# A nanobody against a Lampropedia nuclear transport factor 2 family protein

The target is a nuclear transport factor 2 family protein from Lampropedia.

Target sequence: MKLFSTKHLTVATAIAAALLAGCTTQQTDDRPPEDIVKTRSTEHWQALMNLDFDKAYTYLAPSVKTVLSADGFKRRFSINPRQKGSPWKKTEVRSVTCADKETCQAKVFVEAQPYIPQFKGMSTTTVTDEQWVYQDGQWWLYMK

Starting nanobody, numbered sequentially: EVQLVESGGGLVQAGGSLRLSCVASGINLSDLAIAWYRQPPGNERDWVATISRKYREYADSVKGRFTVSRDNAKNTLYLQMNSLEPEDTATYYCWDFTLIIWGQGTLVTVSS

Structure prediction before any mutation:
């Protein structure tokens, strides 16, 4: 499932605070990109851990969403009906490295206990790589 | 980012053999449990086989005919399928137990 379409969502927080003087103020996020990506990757994984796939989908880049629907995204995670609660038990964004102003990589620790009839109670761990991209004023999870 | 890419599917006559590959990137297979699943036309995905560091397990329907193996240096999981039957016709997927992430699948068609 590879999605390479590009679509820009305009994410502009423009507050036209033109009181009697007619001034316009634009707010920007001053945090380092690494902190923004760490926060948003954490939120994305928290949504997955809560099995809130609609919310998790909202973190995907607009360009990805042009070729991957919310239903398609949700089907990617075909969780066994016998699974008790979420298969993901712990996640932690371990590092974020930004190669430039528009691209960061996050390394995320994941611990899971999926239901598998042959391996009941099995706990597994990995560190996975995520690519995050800056589009339309926001950092988004990119999936090829 | 994590990718699992299956290959090696195709058309084969009953009694024949195929070897499927699942190449991983963005994830190290050496310490993980990884499974093969298959989805017959019009049906749900069924578990086929699992390999982990300590275990190889098979569904009853494939025991003795299918063998799962792993080449950690190539970060690749294999499914050797022998004595294929028409009932083995399906799209075959590899699946990572930790990320709960599926590959795109490779189609195997077994003709009678």
């Amino acid at each position: 499932m590879k999605l390479f379409s590009t679509k820009h969502l305009t994410v502009a927080t423009a507050i036209a605070a033109a009181l009697l003087a007619g001034c316009t103020t634009q707010q920007t996020d001053d945090r380092p990109p690494e902190d923004i990506v760490k926060t948003r990757s954490t939120e994305h994984w928290q949504a997955l851990m809560n099995l809130d796939f609609d919310k998790a989908y909202t973190y995907l880049a607009p360009s990805v969403k042009t070729v991957l629907s919310a239903d398609g995204f949700k089907r990617r995670f075909s969780i066994n009906p016998r699974q008790k609660g979420s298969p993901w038990k712990k996640t932690e964004v371990r590092s974020v490295t930004c190669a430039d102003k528009e691209t960061c990589q996050a390394k995320v620790f994941v611990e899971a206990q999926p239901y598998i009839p042959q391996f009941k109670g099995m706990s597994t761990t990995t560190v996975t790589d995520e690519q995050w991209v800056y589009q339309d004023g926001q950092w988004w999870l990119y999936m090829k | 980012e994590v990718q699992l890419v299956e290959s090696g599917g195709g058309l084969v006559q009953a009694g024949g053999s195929l070897r499927l590959s699942c190449v991983a990137s963005g994830i190290n297979l050496s310490d993980l449990a990884i499974a093969w699943y298959r989805q017959p036309p019009g049906n749900e995905r069924d578990w086929v086989a699992t390999i982990s560091r300590k275990y190889r397990e098979y569904a009853d329907s494939v025991k003795g005919r299918f063998t799962v193996s792993r080449d950690n240096a190539k970060n690749t999981l294999y499914l050797q399928m022998n004595s294929l039957e028409p009932e083995d016709t399906a799209t075959y997927y590899c699946w990572d137990f930790t990320l709960i992430i599926w590959g795109q699948g490779t189609l195997v068609t077994v003709s009678s």

All structures and changes in binding described here come from computation, not measurement.

## The CDR loops

The first variant, I27L/F97W, has a lower predicted affinity than the starting design. Originally, binder I27 in CDR1 grazes target T126, while F97 in CDR3 rests against target P114, I116 and M122. The variant cannot be placed reliably on the target. Tryptophan may be too bulky for this nonpolar patch, although either replacement could be responsible.

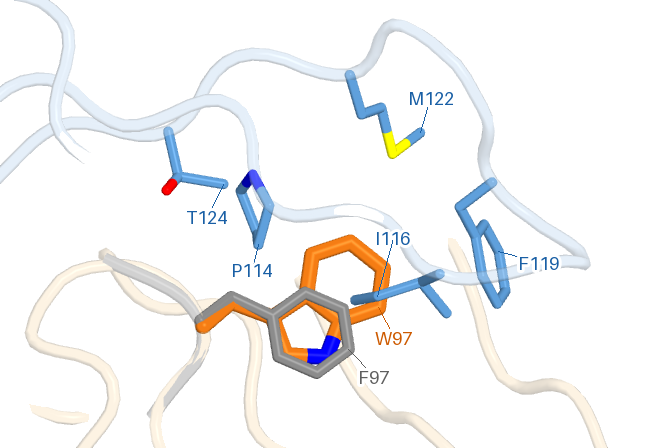
F97W near target P114, I116 and M122, with the old side chain gray, the new one orange and target residues blue. In every panel, a dashed line is a polar contact in that particular model; a bond that most other predictions lack is treated as absent in the text.

Y55S/I100K, also made from the starting design, is predicted to bind more loosely. Binder Y55 in CDR2 ordinarily meets target F119, and I100 in CDR3 lies against target P87, W88 and P114. No dependable binding arrangement emerges, plausibly because serine removes an aromatic contact and lysine brings charge among nonpolar rings.

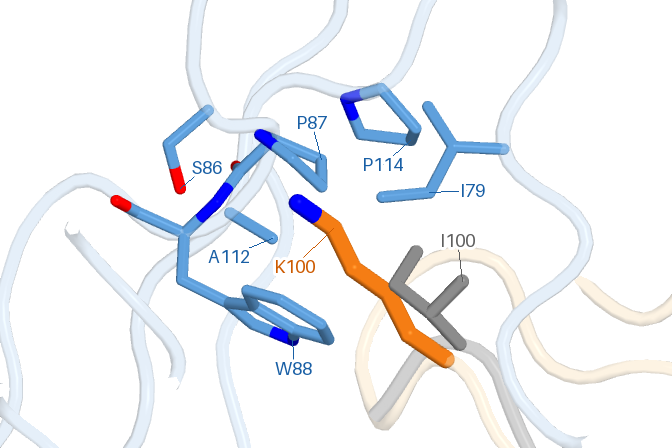
I100K, overlaid on the earlier design's pose, near target P87, W88 and P114.

With I27D/L99D, predicted binding moves downward, so the starting design stays. Binder I27 makes only a marginal contact, but L99 in CDR3 nestles among target W45, V110, T126 and T128. The new contacts are uncertain, though burying a carboxylate there would probably cost hydration with no positive charge to compensate.

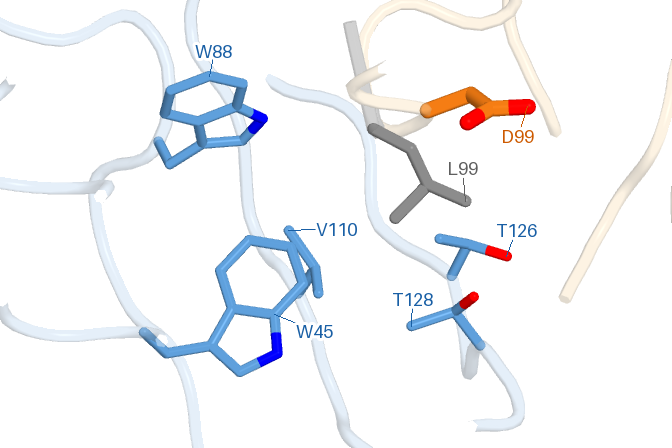
L99D among target W45, V110, T126 and T128.

Introduced into CDR1, L29S/S30G improves the predicted affinity. Neither position touches the target consistently, before or after. Elsewhere, binder Q3 gains a hydrogen bond to the backbone of target K144, and binder Y55 reaches target M122. The smaller residues may let the loop settle differently, but their own contacts do not explain the gain. This becomes the best design so far.

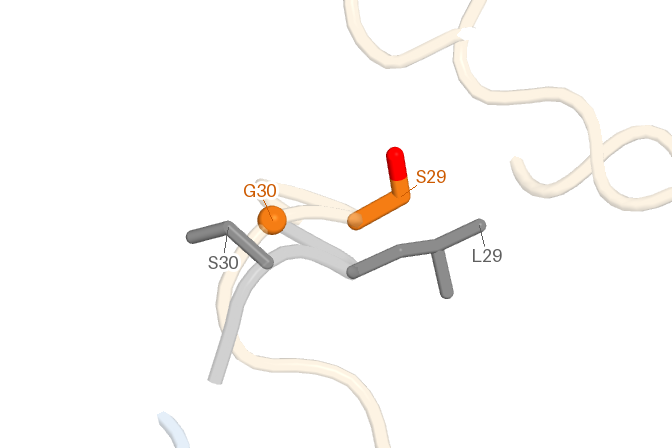
L29S/S30G, with no target residue near enough to be drawn.

The predicted affinity of F97I/L99Y is greatly diminished against the best design so far. In that design, binder F97 contacts target I116, M122 and T124, and binder L99 occupies the site beside target W45 and V110. The variant finds no reliable placement. Tyrosine's long, rigid ring may not fit where leucine does, but its effect cannot be separated from that of F97I.

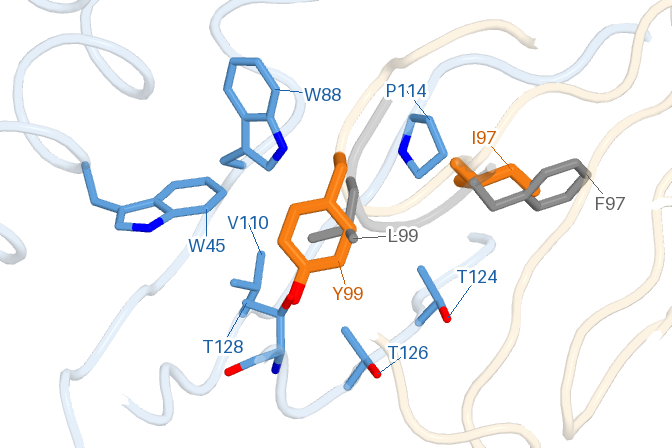
F97I/L99Y with target W45, V110, P114 and T124.

For the CDR1 variant G26H/I27F, predicted affinity holds steady. Binder G26 brushes target T128 and D129, and histidine only skims target T126 and T128. At binder position 27, phenylalanine loses isoleucine's packing against target T128. Binder D31 gains a backbone hydrogen bond with target T125, while binder E1 and Q3 lose their bonds to target D129 and K144, respectively. These changes may offset one another, and the pair is not kept.

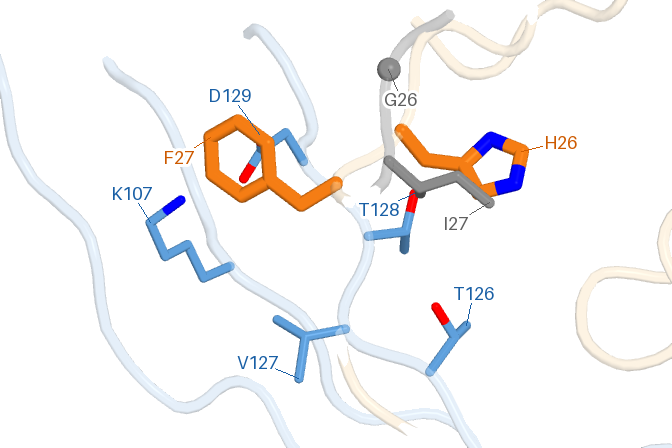
G26H/I27F beside target T126, T128 and D129.

## Around CDR3 and target W45, F77 and W88

F97I/I100K is expected to bind far more loosely than the best design so far. It removes the binder's ring beside target I116, M122 and T124, and again puts lysine where isoleucine meets target P87, W88 and P114. Its contacts cannot be assigned with confidence. Both variants containing I100K fare poorly, which suggests that this site disfavors charge, though neither tests lysine alone.

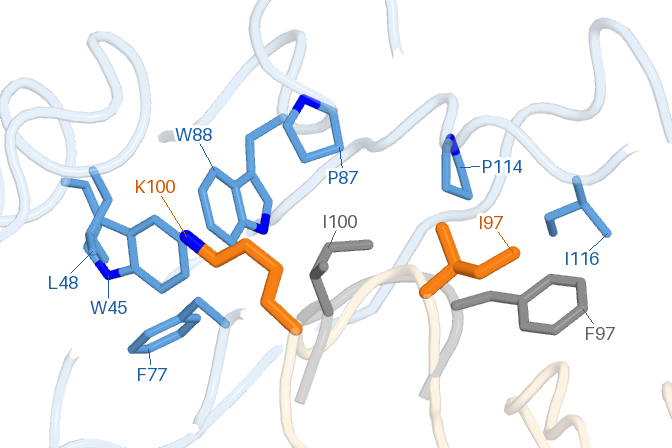
F97I/I100K, overlaid on the earlier design's pose, near target P87, W88, P114 and I116.

T98L/I101V sends predicted binding sharply downward. Binder T98 fits against target V110 and the T124–T126 stretch, hydrogen bonding to T124 and, through its backbone, to target W88. Binder I101 leans on target F77. No trustworthy complex results from the replacements. Leucine adds bulk and lacks threonine's hydroxyl, while valine has less reach than isoleucine, and either could disturb the fit.

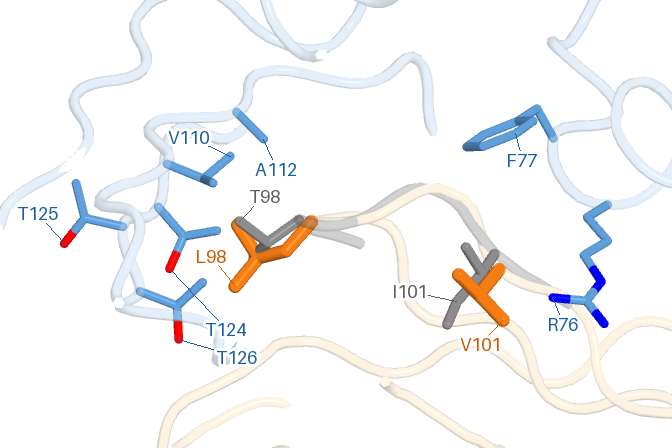
T98L/I101V with target F77, V110, T124 and T126.

T50W/L99D gives a severely compromised affinity in the prediction. Binder T50 in CDR2 normally touches target F119, where tryptophan would demand much more room. Aspartate again replaces the leucine facing target W45, V110, T126 and T128. The variant's position is unresolved, so crowding and buried charge remain possible causes.

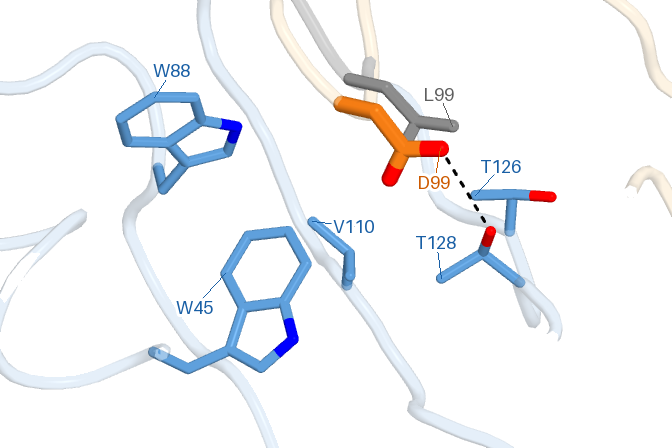
L99D at the site lined by target W45, V110, T126 and T128.

For I27S/I100P, computed affinity falls far below that of the best design so far, which remains L29S/S30G. In that design, binder I27 contacts target T128, and binder I100 contacts target P87, W88 and P114. The variant has no convincing docked structure. Serine gives up nonpolar surface, and proline restricts the backbone, possibly distorting CDR3.

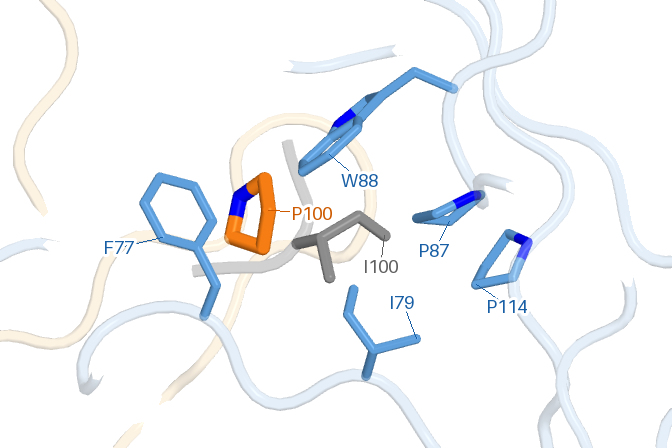
I100P near target P87, W88 and P114.

## CDR1 and the target strand around V127

For the N28I variant, predicted affinity improves. The binder's asparagine has no lasting contact, whereas isoleucine lies against target K107, V127 and D129 and forms a backbone hydrogen bond with V127. The backbones of its neighbors also gain hydrogen bonds, binder G26 to target T128 and binder S29 to target T126 and V127.

Isoleucine is β-branched and favors an extended backbone, so it may help CDR1 pair with the target strand while covering nonpolar surface. The gain belongs to this single replacement, which is carried forward.

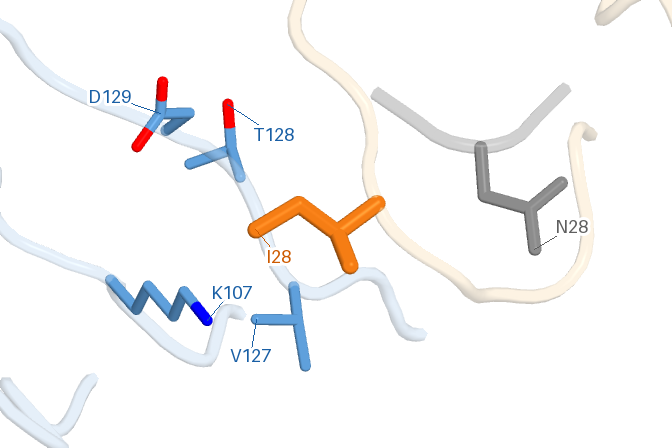
N28I beside target K107, V127, T128 and D129.

G30L/I101L is predicted to bind less tightly than the best design so far and is set aside. Leucine at binder position 30 packs against target T125 and T126, which glycine hardly reaches, while L101 in CDR3 contacts target R76 instead of F77. Binder S29 loses its backbone bond with target V127, and binder I28 and Q3 lose packing against target D129 and K144, respectively. The added bulk may come at the expense of strand pairing, though leaving F77 could also matter.

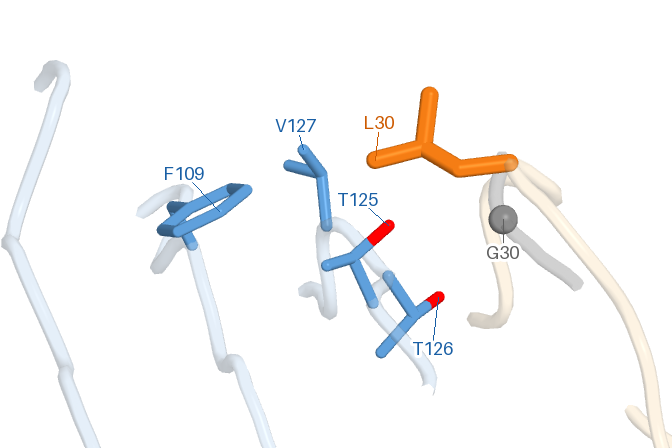
G30L beside target T125, T126 and V127.

## The target loop around F119 and the adjoining strand

With S52T/F97V, predicted binding moves upward. Binder S52 in CDR2 scarcely meets target M122, whereas threonine, with its extra methyl group, rests on target F119. At binder position 97, valine keeps the contact with target I116 and exchanges M122 for P114 and T124.

Binder W47 and T50 also gain packing against target P117 and I116, respectively, and binder W102 hydrogen bonds to the backbone of target S78, although binder Q3 and I100 lose some packing. The pair may seat this nonpolar loop more snugly, and both replacements are kept.

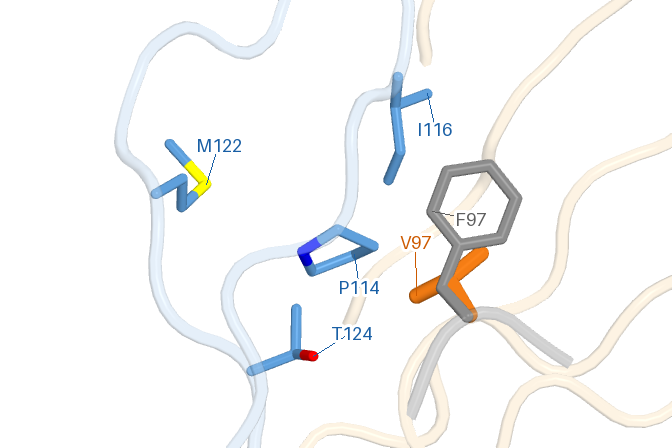
F97V with target P114, I116, M122 and T124.

Introduced into CDR1, I28R/D31H leaves predicted affinity about the same. Binder I28 lies against target K107 and V127–D129, and binder D31 contacts target T124 and hydrogen bonds with the backbone of T125. Neither new residue holds a stable contact, and binder G26 loses its bonds to the strand. Binder W95 gains packing against target I116, but the contacts do not readily explain why so much loss is tolerated. The pair is not adopted.

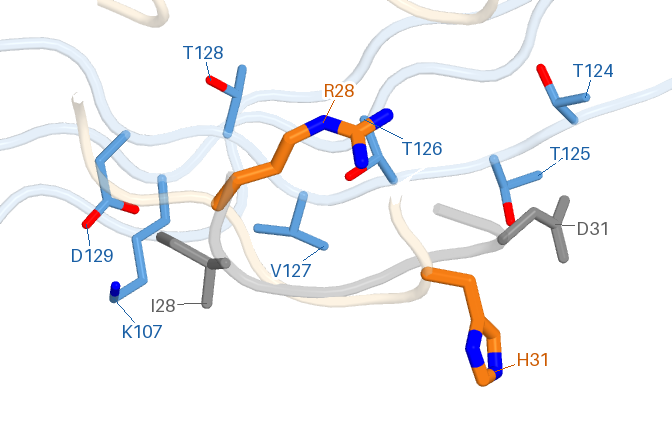
I28R/D31H alongside target K107 and T124–D129.

The predicted affinity of L32N/T52V is improved over the best design so far. By this stage binder L32 has no persistent target contact, and asparagine makes none. At binder position 52, valine swaps threonine's hydroxyl for a methyl group and touches target M122 as well as F119. Binder E57 gains target Q118, while binder V97 loses target T124. A fully nonpolar side chain plausibly suits phenylalanine and methionine, though L32N may contribute indirectly. Both are retained.

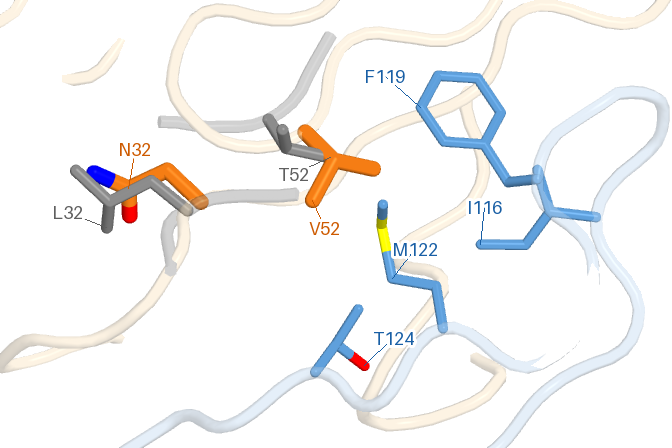
L32N/T52V with target I116, F119, M122 and T124.

## The interface as a whole

The best design overall carries N28I/L29S/S30G/L32N/S52V/F97V. It is predicted to bind far better than the starting nanobody, and its interface is modelled with confidence.

Final sequence: EVQLVESGGGLVQAGGSLRLSCVASGIISGDNAIAWYRQPPGNERDWVATIVRKYREYADSVKGRFTVSRDNAKNTLYLQMNSLEPEDTATYYCWDVTLIIWGQGTLVTVSS

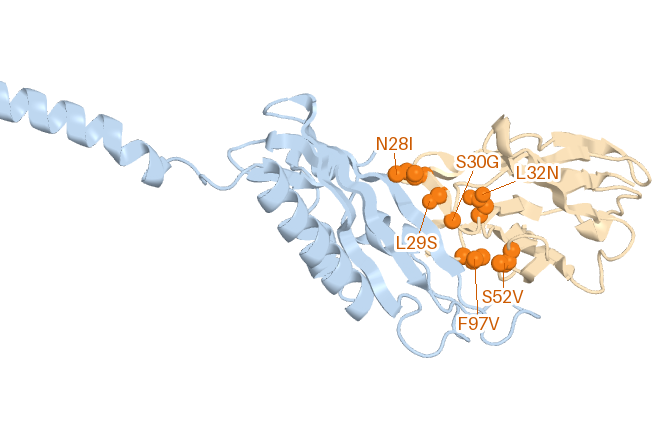
The final complex, with the target pale blue, the binder pale orange and side chains that differ from the start as orange spheres.

The predictions favor keeping the binder's CDR3 core: threonine at 98 to hydrogen bond with target T124, leucine at 99 beside target W45 and V110, and isoleucines at 100 and 101 against target W88 and F77. Every variant altering this stretch fares worse, though always with a second replacement present. Charge, proline and extra bulk appear best avoided there.

Facing the target's P114–M122 loop, the predictions favor compact nonpolar side chains, with valine at binder positions 52 and 97, supported by W47, T50 and Y55. Along the target's T125–D129 strand, they favor a CDR1 that pairs through its backbone, with isoleucine rather than asparagine at 28 and small residues at 29 and 30.